# Reading an antibody interface on a streptococcal DUF3850 protein

The binder covers a surface made of a short helical stretch and neighbouring strands and loops on a DUF3850 domain-containing protein from Streptococcus. It is an antibody Fv with a heavy chain (HC) and a light chain (LC), each numbered sequentially.

Target sequence: MKKHDLKCHPQYFEAIKNGLKTFECRYNDRGFQVGDQLILREYDSQLGYSGRVLTKTVTYILSDFIGLTDNFVILSLDENSRK

Starting design: VH: EVQLQESGPSLVKPSQTLSLTCSVTGDSITRRTWSWIRKFPGNKLEYMGYISHRGYTNYHPSLKSRISITRDTSKNQYYLQLNSVTTEDTATYYCASLLFGVWGAGTTVTVSS VL: DIVLTQSPATLSVTPGDSVSLSCRASQSVGTSLHWYQQKSHESPRLLIKYATYLDSGIPSRFSGSGSGTDFTLSINSVETEDFGMYFCQQSKDPPPTFGGGTKLEIK

In silico complex, binder last:
Amino acid sequence: MKKHDLKCHPQYFEAIKNGLKTFECRYNDRGFQVGDQLILREYDSQLGYSGRVLTKTVTYILSDFIGLTDNFVILSLDENSRK
Amino acid sequence: EVQLQESGPSLVKPSQTLSLTCSVTGDSITRRTWSWIRKFPGNKLEYMGYISHRGYTNYHPSLKSRISITRDTSKNQYYLQLNSVTTEDTATYYCASLLFGVWGAGTTVTVSS
Amino acid sequence: DIVLTQSPATLSVTPGDSVSLSCRASQSVGTSLHWYQQKSHESPRLLIKYATYLDSGIPSRFSGSGSGTDFTLSINSVETEDFGMYFCQQSKDPPPTFGGGTKLEIK
Repeated sequence: MKKHDLKCHPQYFEAIKNGLKTFECRYNDRGFQVGDQLILREYDSQLGYSGRVLTKTVTYILSDFIGLTDNFVILSLDENSRK
Repeated sequence: EVQLQESGPSLVKPSQTLSLTCSVTGDSITRRTWSWIRKFPGNKLEYMGYISHRGYTNYHPSLKSRISITRDTSKNQYYLQLNSVTTEDTATYYCASLLFGVWGAGTTVTVSS
Repeated sequence: DIVLTQSPATLSVTPGDSVSLSCRASQSVGTSLHWYQQKSHESPRLLIKYATYLDSGIPSRFSGSGSGTDFTLSINSVETEDFGMYFCQQSKDPPPTFGGGTKLEIK
């Protein structure tokens, strides 16, 4: 199990926190695997980090799918993440 | 709860360096990005710059030649230095975390002979 | 720098009125536009982030709308505690900039 520290724009951060967005679309430069943890840090490119964090577990990975740019994956996130 | 308090001189002479301290309580300054903002007479707000959670700085281009933002993580404080001040630097200075939405009460600095 | 122009400079209203405050950007900021309130002798308070999202603890009588260059802060049924200054701020392009403010005052 690996932990991945990722920047997350506030709009997406809020949607994930509220359960509306249950996935991440990322370039797979990290070698994401099912069971890995995503540490999503709320970040704005001009204002920096708010300090808010969400931790999510990857439950499924969609890769090599028509419509995805090469090396991009969709990571399903568990909905029972710690607050 | 996270609280910010500015401190420093209320009067600085022209050509001197303005030095302010922001004391942060309720959380570590290593958790988020911290900024300095000032409000001129007439209610104009100006972003001055920030220091990131890892200590990297970003400055407003018009101030870049004379501004410095630093921190001391052991004291949980970050600092503003503004060199070569003029009367146009008279303002209320705020420390803040803009994305988090927390600001200090502000400290008024007058630049006068 | 992106210039934010707020209008009107001053709004005089009676408690219970509904008002709209305008913020216009000199170029598109997408939805990276935020609203702050500052009452006399107080710290600024974040009201709305990213054009439409109320910050935690902000009353529902506040709302925001707009994208691109034209943004509005609306207050439905102004309360006596709402009087003060309102500023918009963009975070699309460096440096972040603030509008000149709108003063909301009692008629």

Every structure and binding effect described here is inferred by computation, not observed. Each step makes one or more swaps in the incumbent, the best design so far, and is judged against it.

## 1. HC R32L, HC F100L and LC S91T

Predicted affinity is lower, and the starting design stays. HC R32 hydrogen-bonds to the backbone of target S50 and rests against S50 and G51. HC F100 also meets S50, while LC S91 lies against target L47. The variant cannot be placed reliably, so its contacts are unknown and no single swap can be blamed.

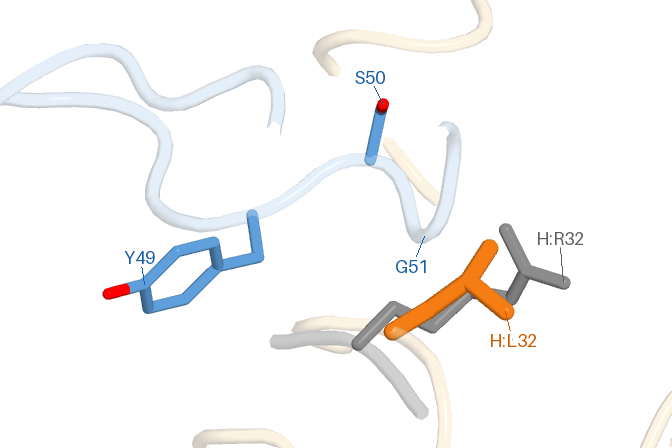
HC R32L near target Y49, S50 and G51, with the old side chain gray, the new one orange and target residues blue. Each close-up shows one of several predicted models, with close polar atoms joined by dashes; some don't hold up in repeat predictions, and the text doesn't count them.

## 2. HC T33V and HC S97P

This pair is expected to hurt and is dropped. HC T33, in CDR-H1, makes a backbone-to-backbone hydrogen bond with target Y49 and a side-chain bond to its backbone. Valine lacks the hydroxyl for the latter. HC S97 only grazes Y49, but proline could distort CDR-H3. With no dependable model of the complex, both explanations remain guesses.

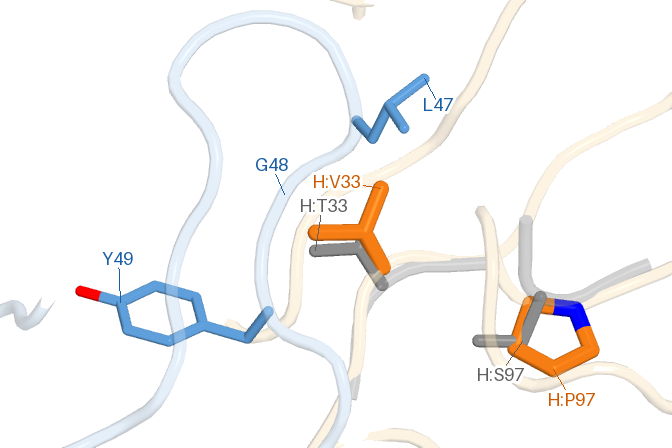
HC T33V and S97P, overlaid on the earlier design's pose, near target L47, G48 and Y49.

## 3. HC H53D

Predicted affinity is higher, making this the incumbent. Histidine and aspartate both sit against target Y49 from CDR-H2, so the contacts do not explain the gain. A small, negative side chain may suit a region that includes target R41 and R52, although no salt bridge appears.

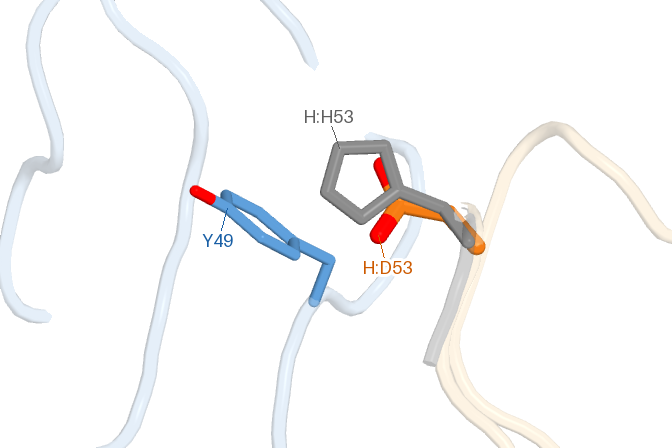
HC H53D beside target Y49.

## 4. HC R31N and LC Y50F

These swaps are expected to hurt, and neither is kept. HC R31 hydrogen-bonds to the backbone of target G51, which the shorter asparagine may not reach. LC Y50, in CDR-L2, lies against target H9, P10 and Q11 and hydrogen-bonds to D44. Phenylalanine keeps the ring but lacks the bonding hydroxyl. Either loss could matter, though the variant's placement is too uncertain to check.

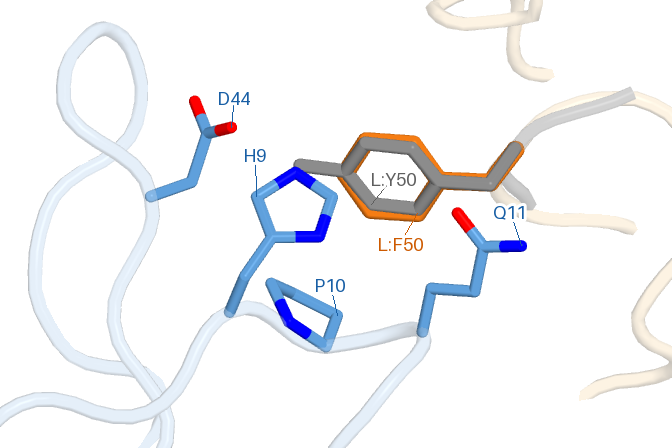
LC Y50F near target H9, P10, Q11 and D44.

## 5. HC R32A, HC F100R and LC Y53M

The trio is expected to help and is carried forward. HC A32 still touches target S50, but gives up arginine's hydrogen bond and its contact with G51. HC R100 reaches target R52 as well as S50. LC M53 extends along the target helix to E14, where tyrosine met only Q11.

Elsewhere, HC L99 gains contact with target Y43, while LC T31 loses a hydrogen bond to target Q11 and LC P94 eases off target Q46. The reach of the new flexible side chains may outweigh these losses, but the credit cannot be divided.

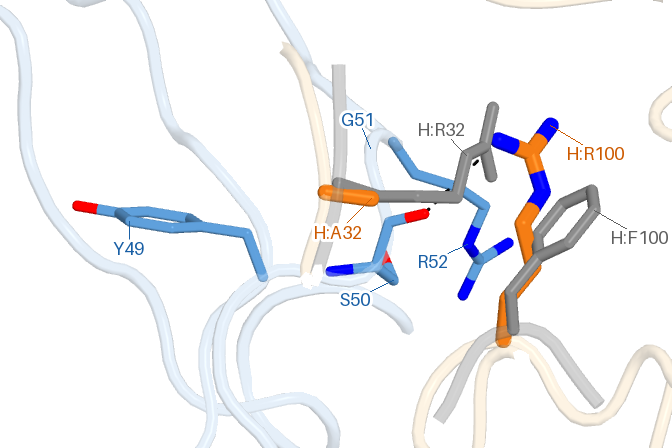
HC R32A and F100R near target Y49, S50, G51 and R52.

## 6. HC L98I, HC L99Y and LC Y50L

Predicted affinity is much lower, so the incumbent holds. In CDR-H3, HC L98 rests on target L47, and HC L99 nestles among target P10, E42, Y43, D44, L47 and S50. Tyrosine may overfill that space, while leucine at LC 50 cannot hydrogen-bond to D44. No trustworthy arrangement emerges to test either idea.

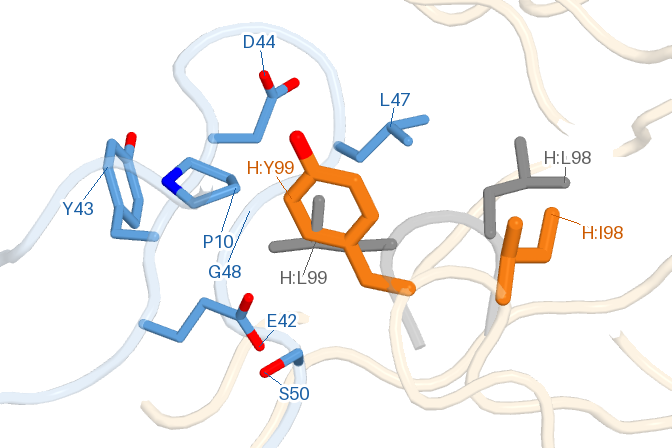
HC L99Y and L98I near target P10, E42, Y43, D44, L47, G48 and S50.

## 7. HC R100F and LC S91R

This combination is expected to hurt badly and is discarded. It replaces the HC arginine touching target S50 and R52 with the original phenylalanine. It also puts a long, charged side chain where the small LC S91 meets the hydrophobic target L47. Crowding there is plausible but unconfirmed, since the binder has no well-defined position.

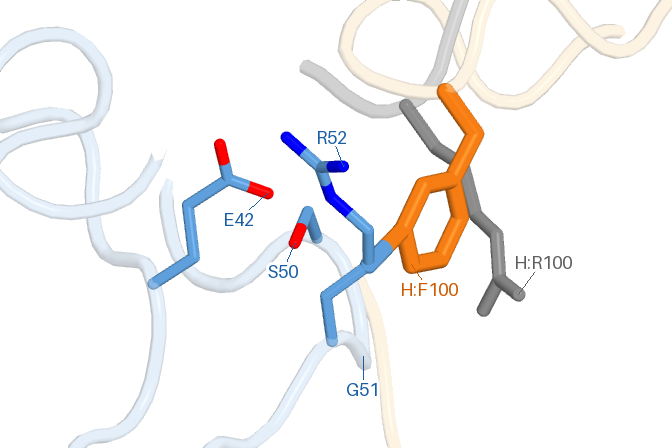
HC R100F near target E42, S50, G51 and R52.

## 8. HC D27N

Predicted affinity is essentially unchanged, and aspartate stays. Both side chains merely brush target G51 from CDR-H1, suggesting that this peripheral charge matters little. LC K49 also loses contact with target E14, at no evident cost.

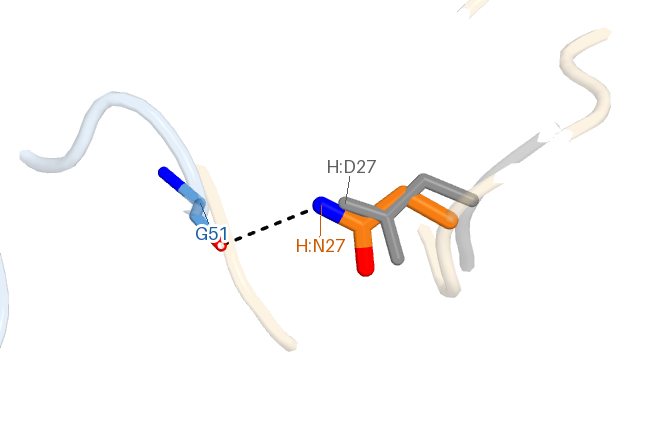
HC D27N beside target G51.

## 9. LC P94L and LC P96V

Predicted affinity is higher, and both swaps join the incumbent. Before and after, LC 94 only skims target Q46 and LC 96 only skims target L47, so contacts offer no explanation. Removing two prolines may let CDR-L3 settle more comfortably while keeping it nonpolar.

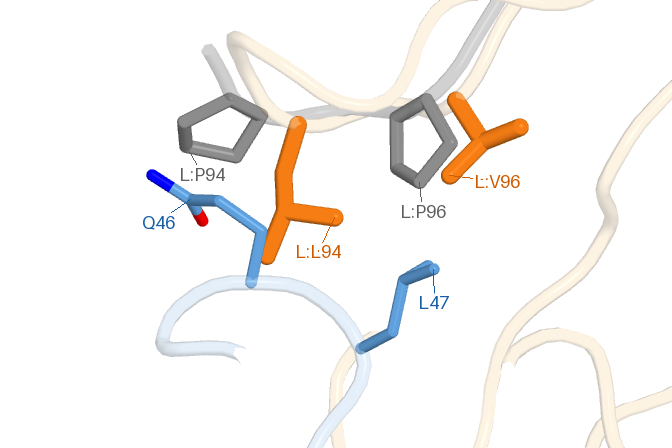
LC P94L and P96V near target Q46 and L47.

## 10. HC R54K and LC K92R

These swaps are expected to make little difference and are not kept. Both preserve positive charge. Neither residue at HC 54 holds a steady target contact, and LC 92 hydrogen-bonds to target Q46 through its backbone, which lysine and arginine supply alike.

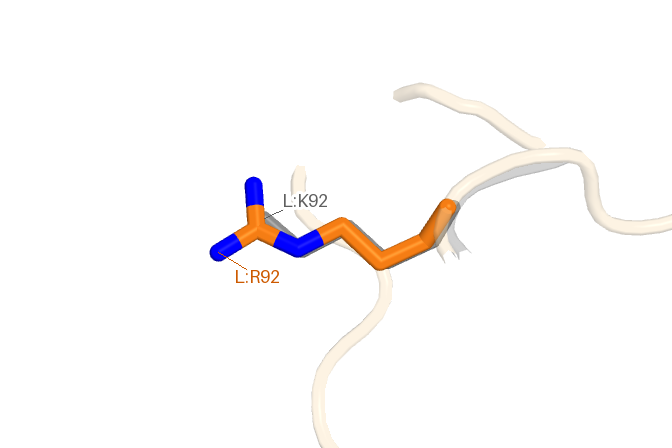
LC K92R, with no target residue close enough to be drawn.

## 11. LC S32R and LC Y50N

Predicted affinity is far lower, and the pair is rejected. In CDR-L1, LC S32 has no consistent partner, whereas arginine forms a salt bridge with target D44 and a hydrogen bond to target S45. LC N50, however, only grazes target P10, giving up tyrosine's packing against H9 and P10 and its bond to D44. The new polar contacts apparently cannot replace what the tyrosine provides.

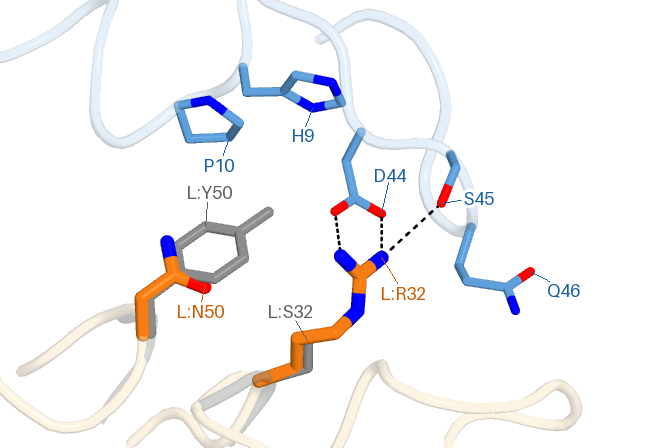
LC Y50N and S32R near target H9, P10, D44, S45 and Q46.

## 12. HC D27K and LC Y50E

A large drop in affinity is predicted, leaving the incumbent in place. Lysine reverses the charge at HC 27, which scarcely meets target G51. Glutamate at LC 50 removes the ring and could bring negative charge beside target D44. That makes it the likelier culprit, though the variant's binding geometry is unresolved.

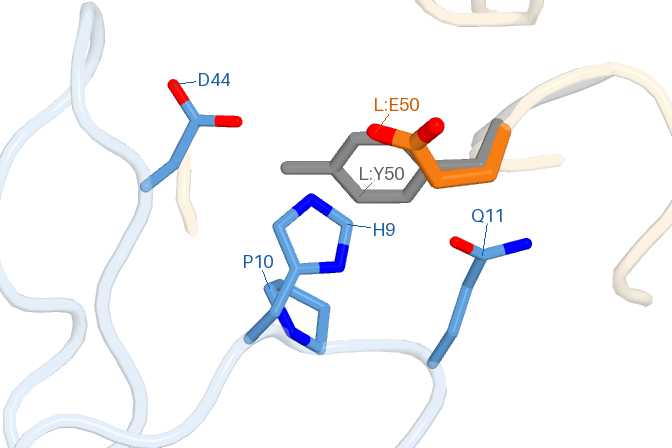
LC Y50E, overlaid on the earlier design's pose, near target H9, P10, Q11 and D44.

## 13. HC T33Y, HC D53S and HC L99F

Together these are expected to hurt severely, and none is retained. HC Y33 keeps the backbone bond to target Y49 and adds G48 to its L47 contact. HC F99 keeps leucine's partners and adds target G48 and Y49. Yet HC S53 hardly reaches Y49, HC L98 loses target L47, and LC Y50 loses target H9. HC R31 moves away from the like-charged target R41, evidently not enough to compensate. The larger rings may gain contacts by displacing their neighbours.

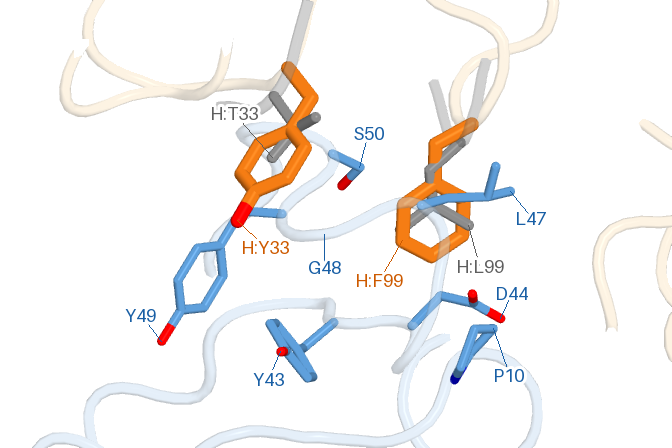
HC L99F and T33Y near target P10, Y43, D44, L47, G48, Y49 and S50.

## 14. HC L98F, HC L99V and LC L94W

Predicted affinity is sharply lower, so these are set aside. Phenylalanine adds bulk where HC L98 meets target L47, valine may be too short to span HC L99's partners, and tryptophan enlarges a position that just brushes target Q46. Shape seems to matter beyond hydrophobicity, but the model is too uncertain to show which change does the damage.

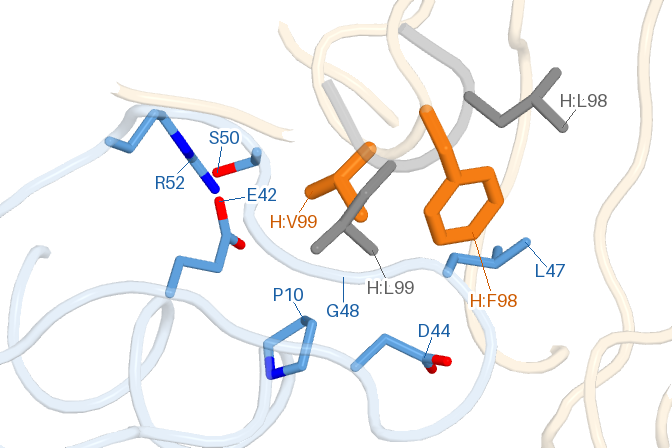
HC L99V and L98F near target P10, E42, D44, L47, G48, S50 and R52.

## 15. LC K92R and LC D93Q

The expected effect is about neutral, and the incumbent remains. LC 92 trades its backbone hydrogen bond to target Q46 for a glancing contact, while LC 93 goes from no steady contact to brushing Q46. This edge of CDR-L3 appears tolerant.

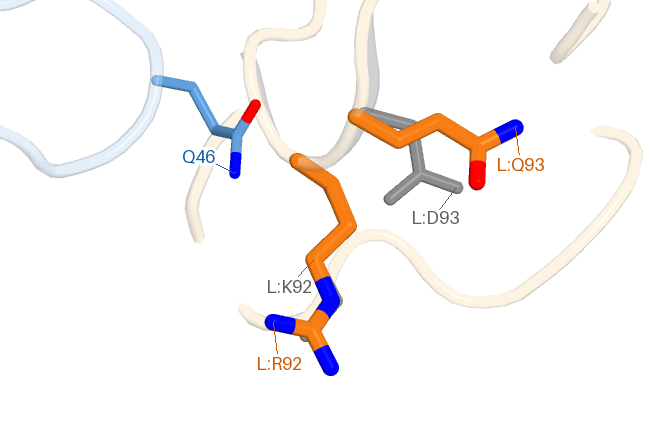
LC K92R and D93Q beside target Q46.

## The final design and what the target wants

The best design comes from step 9 and carries HC R32A, H53D and F100R with LC Y53M, P94L and P96V. Its predicted affinity is much higher than the start's, and its modelled interface is moderately confident.

Final design: VH: EVQLQESGPSLVKPSQTLSLTCSVTGDSITRATWSWIRKFPGNKLEYMGYISDRGYTNYHPSLKSRISITRDTSKNQYYLQLNSVTTEDTATYYCASLLRGVWGAGTTVTVSS VL: DIVLTQSPATLSVTPGDSVSLSCRASQSVGTSLHWYQQKSHESPRLLIKYATMLDSGIPSRFSGSGSGTDFTLSINSVETEDFGMYFCQQSKDLPVTFGGGTKLEIK

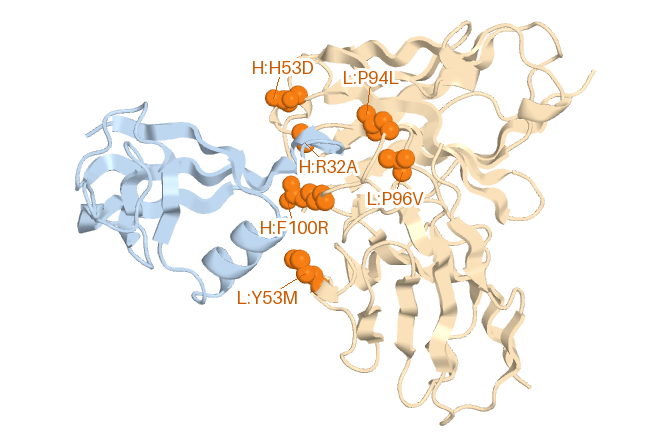
The final complex, with the target pale blue, the binder pale orange and side chains that differ from the start as orange spheres.

The predictions favor leucine at HC 99, fitted among target P10, E42 to D44, L47 and S50, and tyrosine at LC 50, whose ring covers target H9 and P10 while it hydrogen-bonds to D44. Around target L47 they favor the modest side chains of HC L98, HC T33 and LC S91, with T33 also pairing with the target Y49 backbone. Every variant altering these positions fares worse, although each includes other swaps.

Aspartate at HC 53, against target Y49, is the only gain isolated to one swap. Small HC A32 and long HC R100 at target S50 are favored as a group with flexible LC M53 along the helix, where LC K49 forms a salt bridge with target E14. Nonpolar replacements for the prolines at LC 94 and 96 are favored as a pair.

Conservative changes at HC 27, HC 54, LC 92 and LC 93 offer little. The predictions argue against crowding target L47, resizing HC L99, or giving up LC Y50, even in exchange for a new salt bridge.